# Nanobody mutations at the YtxJ interface

The target was YtxJ, a bacillithiol system redox-active protein from Bacillales. Its site combined two helical stretches with neighbouring loops and a short piece of strand, mixing acidic and nonpolar side chains.

Target sequence: MSIQNLHSADELEQYIAKPGKKLLFKHSTTCPISAKAFEEFQTYLKDNDTDAAVVLVIEDRPVSNKIAEDFGIKHESPQIFLLEDGEVRWNTSHWKITQSSIKEAVSQ

Starting nanobody: QVQLQESGGGLVQPGGSLRLSCAASGFSVRDYVMSWVRQAPGEGREWVSSILSGRGKPFYAKSVKGRFTIARDNVKNTLYLLMDSLKSDDTAVYYCAKLNKEGGRIRFSWGQGTQVTVSS

Predicted starting complex, target first:
Amino acid sequence: MSIQNLHSADELEQYIAKPGKKLLFKHSTTCPISAKAFEEFQTYLKDNDTDAAVVLVIEDRPVSNKIAEDFGIKHESPQIFLLEDGEVRWNTSHWKITQSSIKEAVSQ
Amino acid sequence: QVQLQESGGGLVQPGGSLRLSCAASGFSVRDYVMSWVRQAPGEGREWVSSILSGRGKPFYAKSVKGRFTIARDNVKNTLYLLMDSLKSDDTAVYYCAKLNKEGGRIRFSWGQGTQVTVSS
């Protein structure tokens, strides 16, 4: 299982268009808080078969901005969303991104 | 009011072909991401294909790539799924879906579905 990297608006649109439960992580590669949160995310995915994608908030800022615009949810970095059938079911950010919180959200 | 009406399903032999249609009203198919999603009995929904807005690129699930083609006709305001080399695993109800972005929220609008049965 692998994490899809989204580098363009088209790739984001394609990812959102898929139904079912999936995760979207907004990552800042130079931020220790984001590095810690990303590690939690990766560890969750090792044990769980959930579709996942990542956007790099600095390198791909137009995509990061489009997420905030399309979802109507304030930008945070790091930030994670749970999408289901085109709707944002849950999101959280910063220190609240943990294996436990992700697992709880995906389960219900 | 947004409406999506699928048609063109039916019974077909393995290796056969079908063309599904999704007539749309209340919006222009050109302006939205449009998708086909299928559901076999007792299973969850499976994404089949999407086509992005405008002159947007088509995308396909691995299971159908090379066999299915998504297309739209902006004059008839209709989305198509051209299905070739059909297999028993393709048996499902096929739904047309429109991706909505309403006031910063994303939601799908669905049609009623059309049954495709591939029977040996």

Every structure here was computed, and every effect on binding was a call made from the modelled interface, with nothing measured. Residues were numbered sequentially along each chain, without an antibody numbering scheme.

In the starting model, the binder's V33 in CDR1 and L52 and F59 in CDR2 lay along the target helix running from D10 to A17. Framework residues V37 and W47 met the following target loop around P19. CDR3 covered target I16, A17, D70, F71, D85 and G86. Each mutant was compared with the parent sequence, meaning the best design at that point.

## CDR3 and the residues facing target A17

The S35V/K101L mutant was predicted to bind less strongly than the parent sequence. Binder K101 in CDR3 had formed salt bridges with target E13 and D70, despite the nearby positive charge of target K66, while S35 in CDR1 had only grazed target A17. The mutant could not be placed reliably. Leucine cannot form salt bridges, which may explain the loss, but the two mutations were not separated.

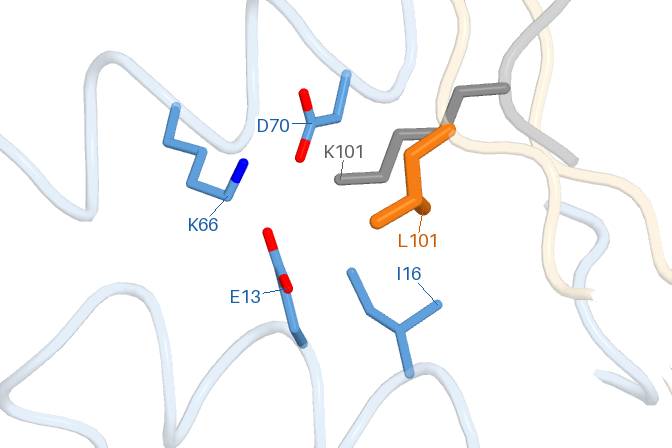
Binder mutation K101L, with the old side chain in gray, the new one in orange, and target E13, I16, K66 and D70 in blue. Each close-up shows one of several predicted models, with close polar atoms joined by dashes; only those that persist from model to model count as bonds in the text.

G104Q/F108S, set against the parent sequence, came out far weaker in the prediction. In CDR3, G104 had skimmed target residues E69 to G72, and F108 had rested against target A17, D85 and G86. The new binding geometry was uncertain. Exchanging a phenyl ring for a small polar serine probably cost nonpolar contact, although the glutamine could also have contributed.

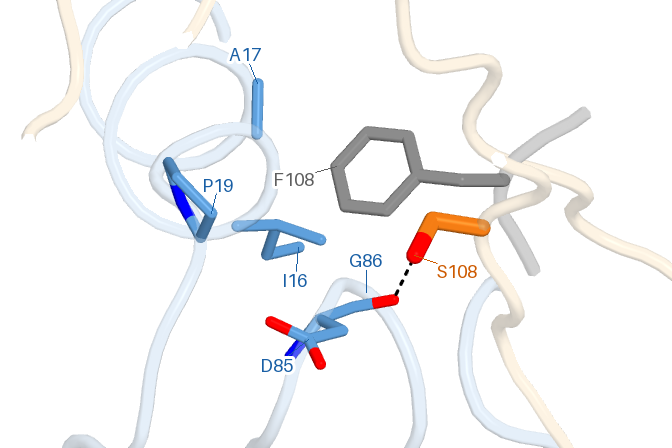
Binder F108S beside target I16, A17, P19, D85 and G86.

For binding to the target, S50R was predicted to be strongly detrimental. The CDR2 serine had made only slight contact with target A17, and the arginine mutant had no dependable placement. A long, charged side chain may have been hard to accommodate so close to the helix and its nonpolar alanine.

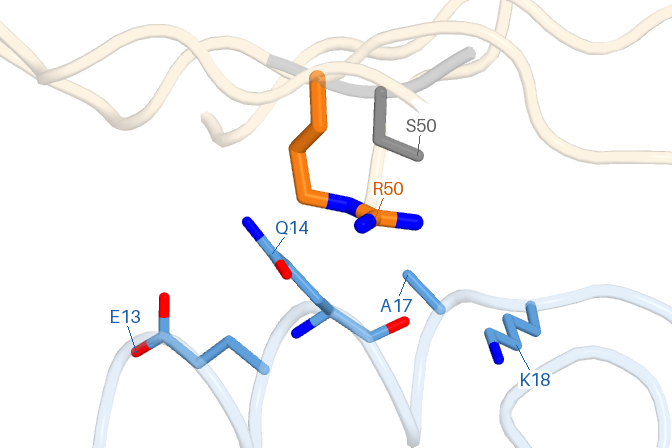
Binder S50R beside target E13, Q14, A17 and K18.

With G104I in place, modelled binding fell sharply. The binder's glycine had lain lightly against target E69, D70, F71 and G72, and the isoleucine's contacts could not be established. Isoleucine branches right next to the backbone and offers no polar group, so it may have suited neither the shape of CDR3 nor the target backbone opposite.

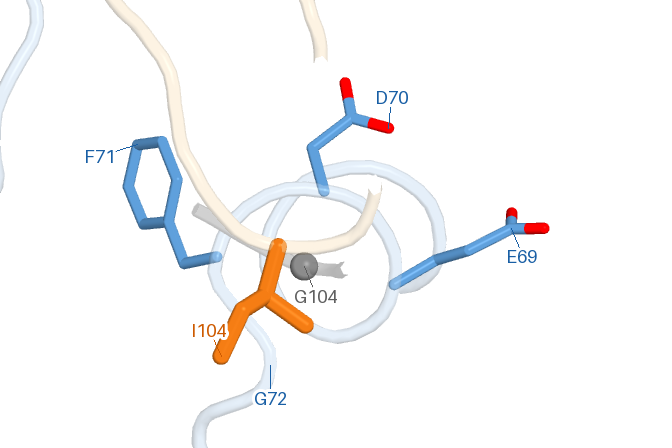
Binder G104I opposite target E69, D70, F71 and G72.

With F108G, the binder's predicted affinity dropped steeply. Glycine removed the entire side chain that had covered target A17, D85 and G86, and the complex was no longer well defined. This single mutation suggested that position 108 needed nonpolar bulk, though a more flexible backbone could have added to the cost.

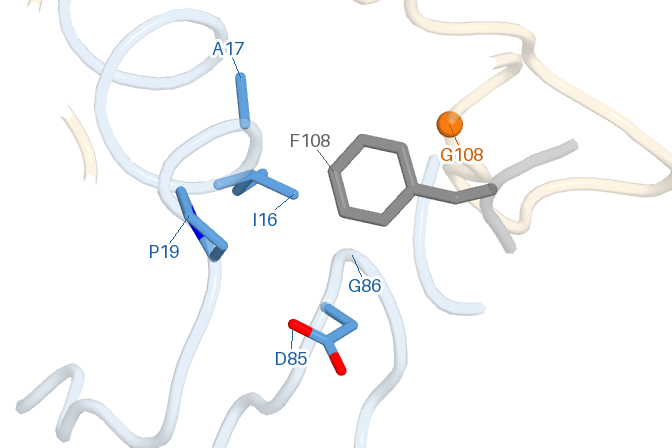
Binder F108G near target A17, P19, D85 and G86.

The G104L mutant was expected to bind far less strongly than the parent sequence. No trustworthy arrangement emerged to replace the glycine's light contact with target E69 to G72. Leucine branches farther from the backbone than isoleucine, so the branch point alone seemed unlikely to explain both results. Their shared aliphatic character was another possible cause.

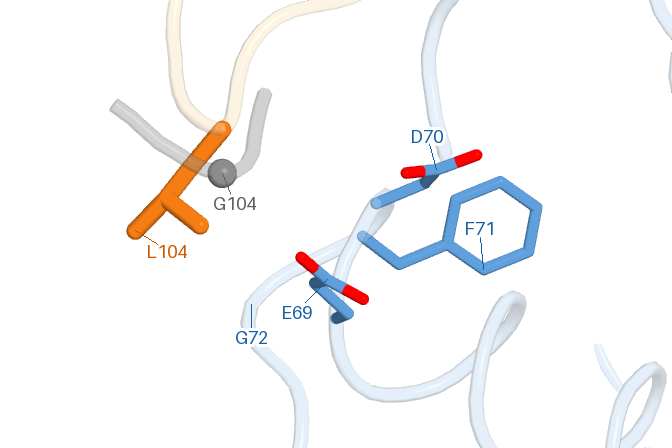
Binder G104L alongside target residues E69 to G72.

## The target's D10 to A17 helix and D85 loop

Against the parent sequence, V33W was computed to be far weaker. The CDR1 valine had sat against target E13, whereas the tryptophan mutant found no convincing position. The much larger indole ring probably did not fit between the binder and the helix.

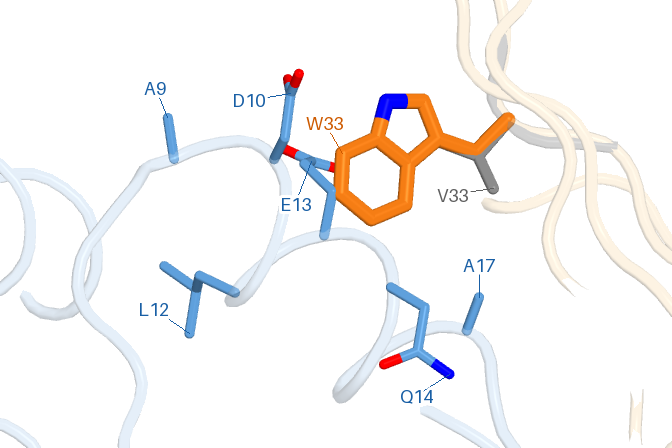
Binder V33W laid onto the parent's pose, with target D10, E13, Q14 and A17.

F59Y/I106N was strongly detrimental to predicted binding. Binder F59 had leaned on target Q14, and I106 in CDR3 had nestled among target I16, D70, F71 and G86. The mutant's contacts were unresolved. A polar amide would plausibly be a poor partner for the target's isoleucine and phenylalanine, but the hydroxyl added at binder position 59 could not be ruled out.

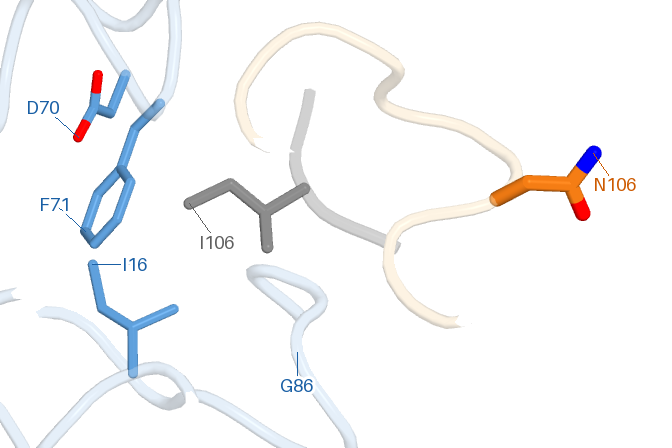
Binder I106N laid onto the parent's pose, with target I16, D70, F71 and G86.

With V33K and R105L in place, computed binding fell a long way. Binder V33 had contacted target E13, and R105 in CDR3 had just reached target D70. Lysine might in principle pair with the glutamate, but the model was too uncertain to show such a pairing. Either the longer, charged residue at 33 or the loss of positive charge at 105 could have been responsible.

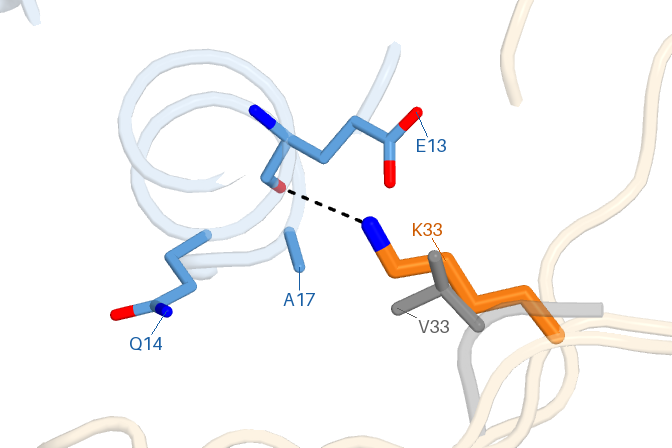
Binder V33K facing target E13, Q14 and A17.

With F108L, predicted affinity rose greatly, and this mutant became the parent sequence. Like phenylalanine, leucine contacted target A17 and D85. It gave up target G86, reached P19 and formed a backbone-to-backbone hydrogen bond with D85. The binder's framework also gained contacts, R45 with target P19 and W110 with target D85. The smaller side chain apparently kept the nonpolar contact while letting the surrounding binder settle closer.

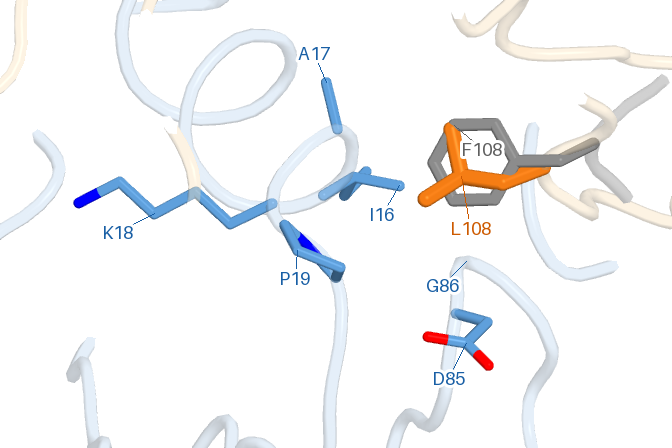
Binder F108L among target A17, P19, D85 and G86.

The S35F mutant was predicted to bind far less strongly than the new parent sequence. Binder S35 had only brushed target A17, and phenylalanine left the binding mode undetermined. As at binder position 50, a slight contact did not seem to mean that there was room for a large side chain.

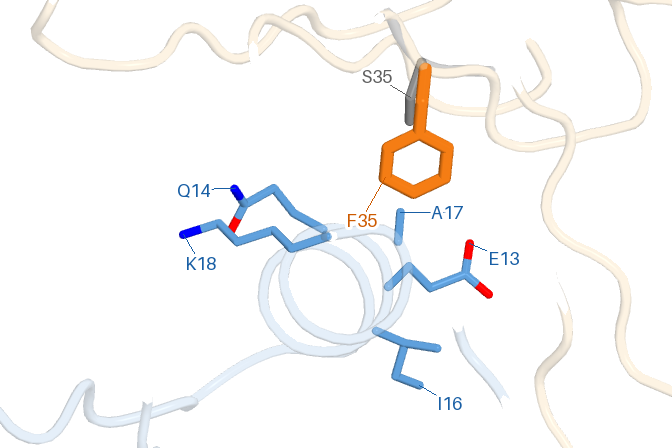
Binder S35F laid onto the parent's pose, with target E13, I16, A17 and K18.

F59R was far weaker than the parent sequence in modelled binding. The CDR2 phenylalanine had lain across target D10, E11 and Q14, and the arginine could not be assigned reliable contacts. Although the acidic neighbours might have attracted a positive charge, the result suggested that a flat, nonpolar ring served this part of the helix better.

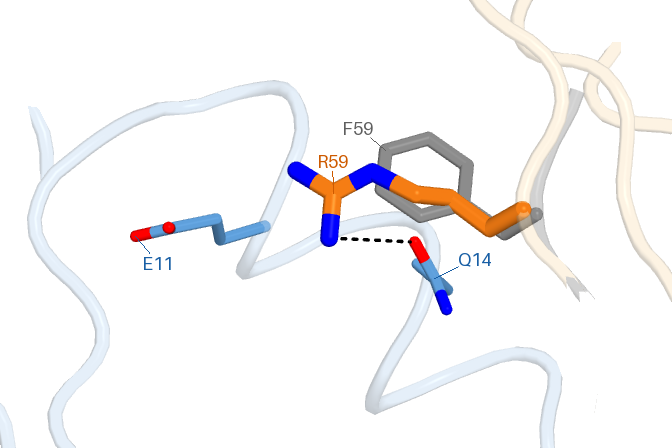
Binder F59R next to target E11 and Q14.

## The acidic surface around target E13 and D70

K101Y/I106F was predicted to be beneficial for binding, and both mutations joined F108L in the parent sequence. Binder Y101 gave up the lysine's salt bridges with target E13 and D70, but stayed against D70 and hydrogen-bonded to its backbone. It also removed a positive charge from beside target K66. Binder F106 kept the isoleucine's partners, target I16, D70, F71 and G86.

Elsewhere, binder V33 drew back from target E13, and binder G104 lost a backbone hydrogen bond with target G72. Relief of charge repulsion, the new hydrogen bond or broader aromatic contact may have outweighed these losses, but neither mutation could be credited alone.

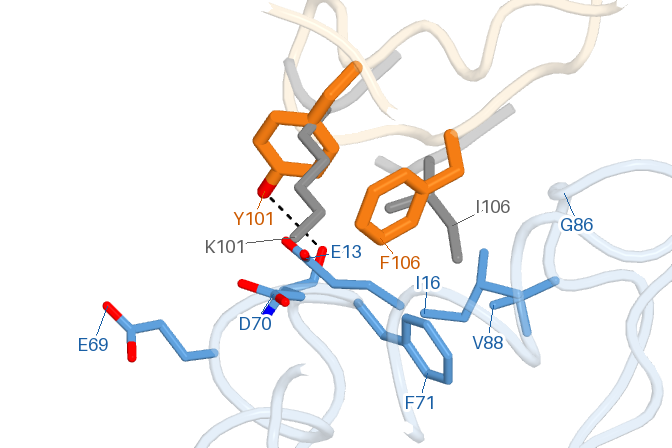
Binder K101Y and I106F with target E13, I16, D70, F71 and G86.

With V33W placed in this parent sequence, predicted binding again fell sharply. The valine by then had only marginal contact with target E13 and A17, yet the tryptophan mutant still lacked a well-defined complex. The same result in two backgrounds pointed to limited room at binder position 33.

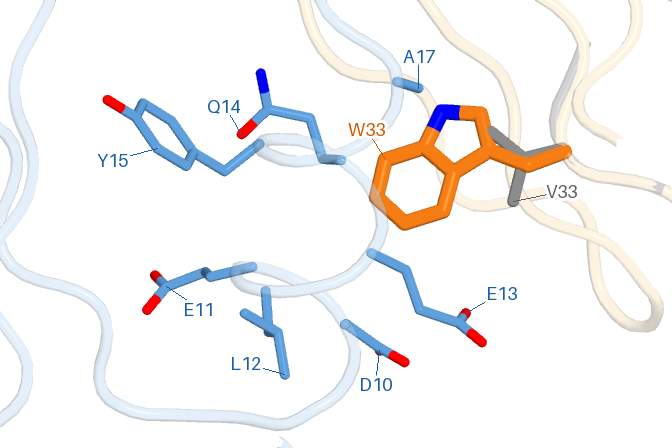
Binder V33W laid onto the parent's pose, along target D10, E13, Q14, Y15 and A17.

With Y101R/F106I, computed affinity stayed about where it was, and the parent sequence was kept. Binder R101 traded the tyrosine's hydrogen bond for salt bridges with target E13 and D70, bringing back the repulsion near target K66. Binder I106 contacted target D70, F71 and G86, lost I16, and gained a backbone hydrogen bond with E87. Target E87 also picked up a salt bridge from binder R105 and a contact from R107. The two sets of interactions appeared to be worth about the same.

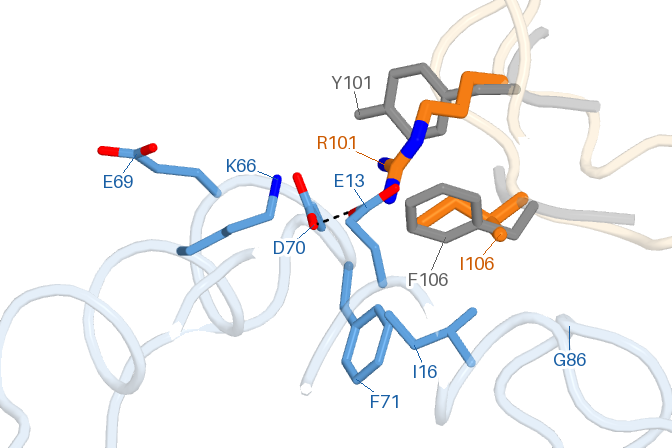
Binder Y101R and F106I with target E13, I16, K66, D70, F71 and G86.

## CDR2 beside target D10

The K57R/F59H mutant was expected to bind far less strongly than the parent sequence. Binder K57 had been at the edge of contact with target D10, while F59 had covered target D10, E11 and Q14. The mutant's placement was doubtful. Because K57R preserved the charge, the smaller, more polar ring at 59 seemed the likelier cause, in line with F59R, though it was not tested alone.

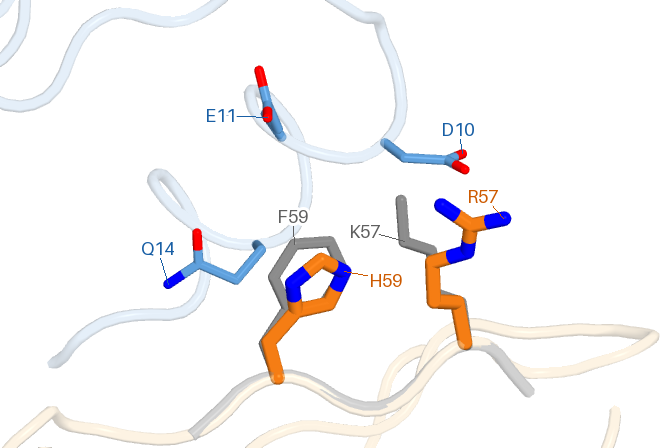
Binder K57R and F59H laid onto the parent's pose, with target D10, E11 and Q14.

L52S and the parent sequence were about equivalent in predicted binding, and the mutation was not carried forward. Serine touched target D10 as leucine had. Farther away, binder L108 lost its contact with target P19, and binder W110 lost its contact with target D85. A large nonpolar side chain therefore seemed dispensable at position 52.

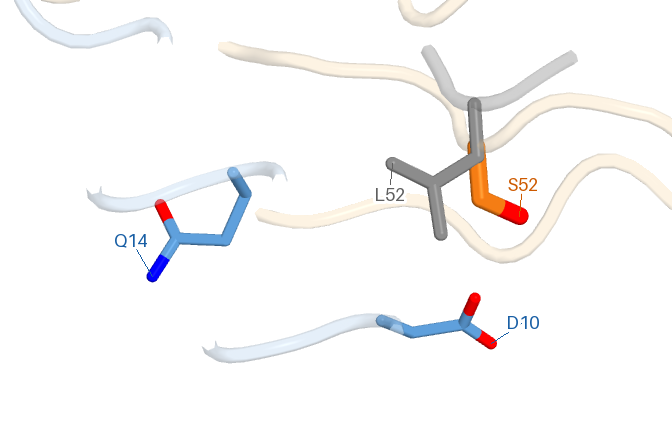
Binder L52S beside target D10 and Q14.

## CDR3 against target E69 to G72

G104M was strongly detrimental to modelled binding. In this parent sequence the glycine had lightly met target D70 and F71, and the methionine mutant gave no reliable geometry. Even a flexible, unbranched nonpolar chain fared like isoleucine and leucine, for reasons the contacts did not reveal.

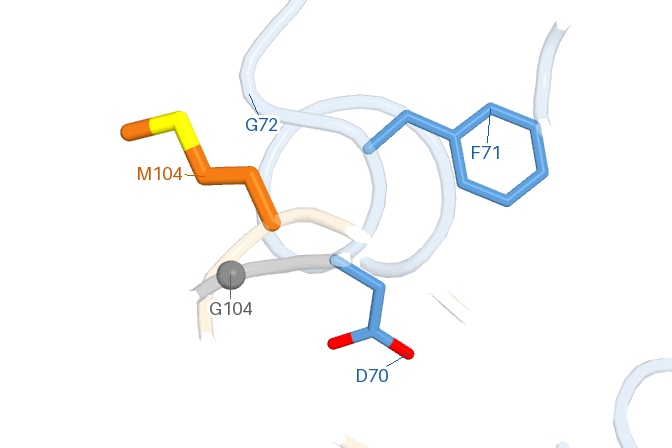
Binder G104M opposite target D70, F71 and G72.

With G104H in place, predicted binding rose, and the mutation was kept. Where glycine had only grazed target D70 and F71, histidine lay against F71 and G72 and hydrogen-bonded to the backbone of target E69. Binder F106 also gained a backbone hydrogen bond with target E87. Since methionine had done poorly in the same background, added bulk was an unlikely explanation. A flat ring able to donate a hydrogen bond probably matched the exposed backbone at the end of this helix.

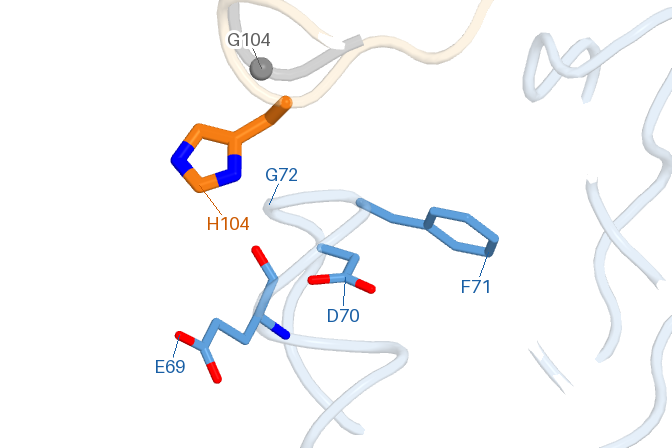
Binder G104H opposite target E69, D70, F71 and G72.

## The whole interface

The best design carried K101Y, G104H, I106F and F108L, all in CDR3. It was predicted to bind far more strongly than the starting nanobody, and its interface was modelled with confidence.

Final nanobody: QVQLQESGGGLVQPGGSLRLSCAASGFSVRDYVMSWVRQAPGEGREWVSSILSGRGKPFYAKSVKGRFTIARDNVKNTLYLLMDSLKSDDTAVYYCAKLNYEGHRFRLSWGQGTQVTVSS

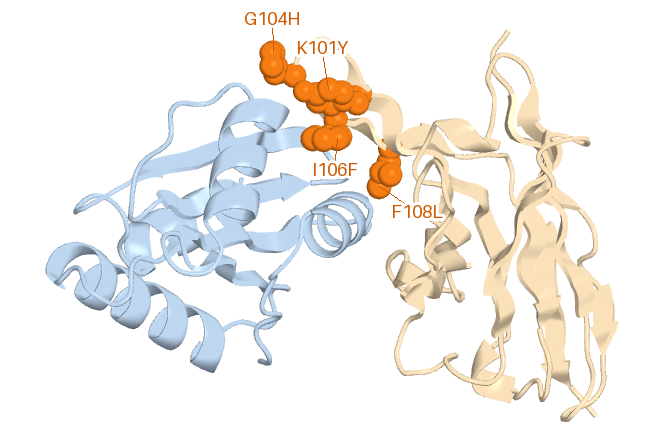
The final complex, with the target in pale blue, the binder in pale orange and the side chains that differ from the start as orange spheres.

The predictions favored a binder whose CDR3 covered the target's nonpolar residues and hydrogen-bonded to the backbone around them. Binder L99, F106 and L108 together covered target I16, A17, P19 and F71, with framework V37, R45 and W47 around target P19 and W110 against target D85. Binder K57 and R105 added salt bridges to target D10 and E87, respectively.

At binder position 108, the predictions preferred a medium-sized aliphatic residue, with leucine far ahead of phenylalanine. At 104 they favored histidine, a ring that could both pack and hydrogen-bond. Positions 101 and 106 did best with a polar partner for target D70 alongside a hydrophobic residue, either tyrosine with phenylalanine or arginine with isoleucine. Along the target's D10 to A17 helix, they favored keeping the binder's F59 and its small V33, S35 and S50, while position 52 accepted leucine or serine.

The changes to avoid, by these predictions, were large side chains at binder positions 33, 35 and 50, isoleucine, leucine or methionine at 104, and removal of the side chain at 108. Positive charge in place of the ring at 59 was also disfavored, despite the acidic surface opposite it.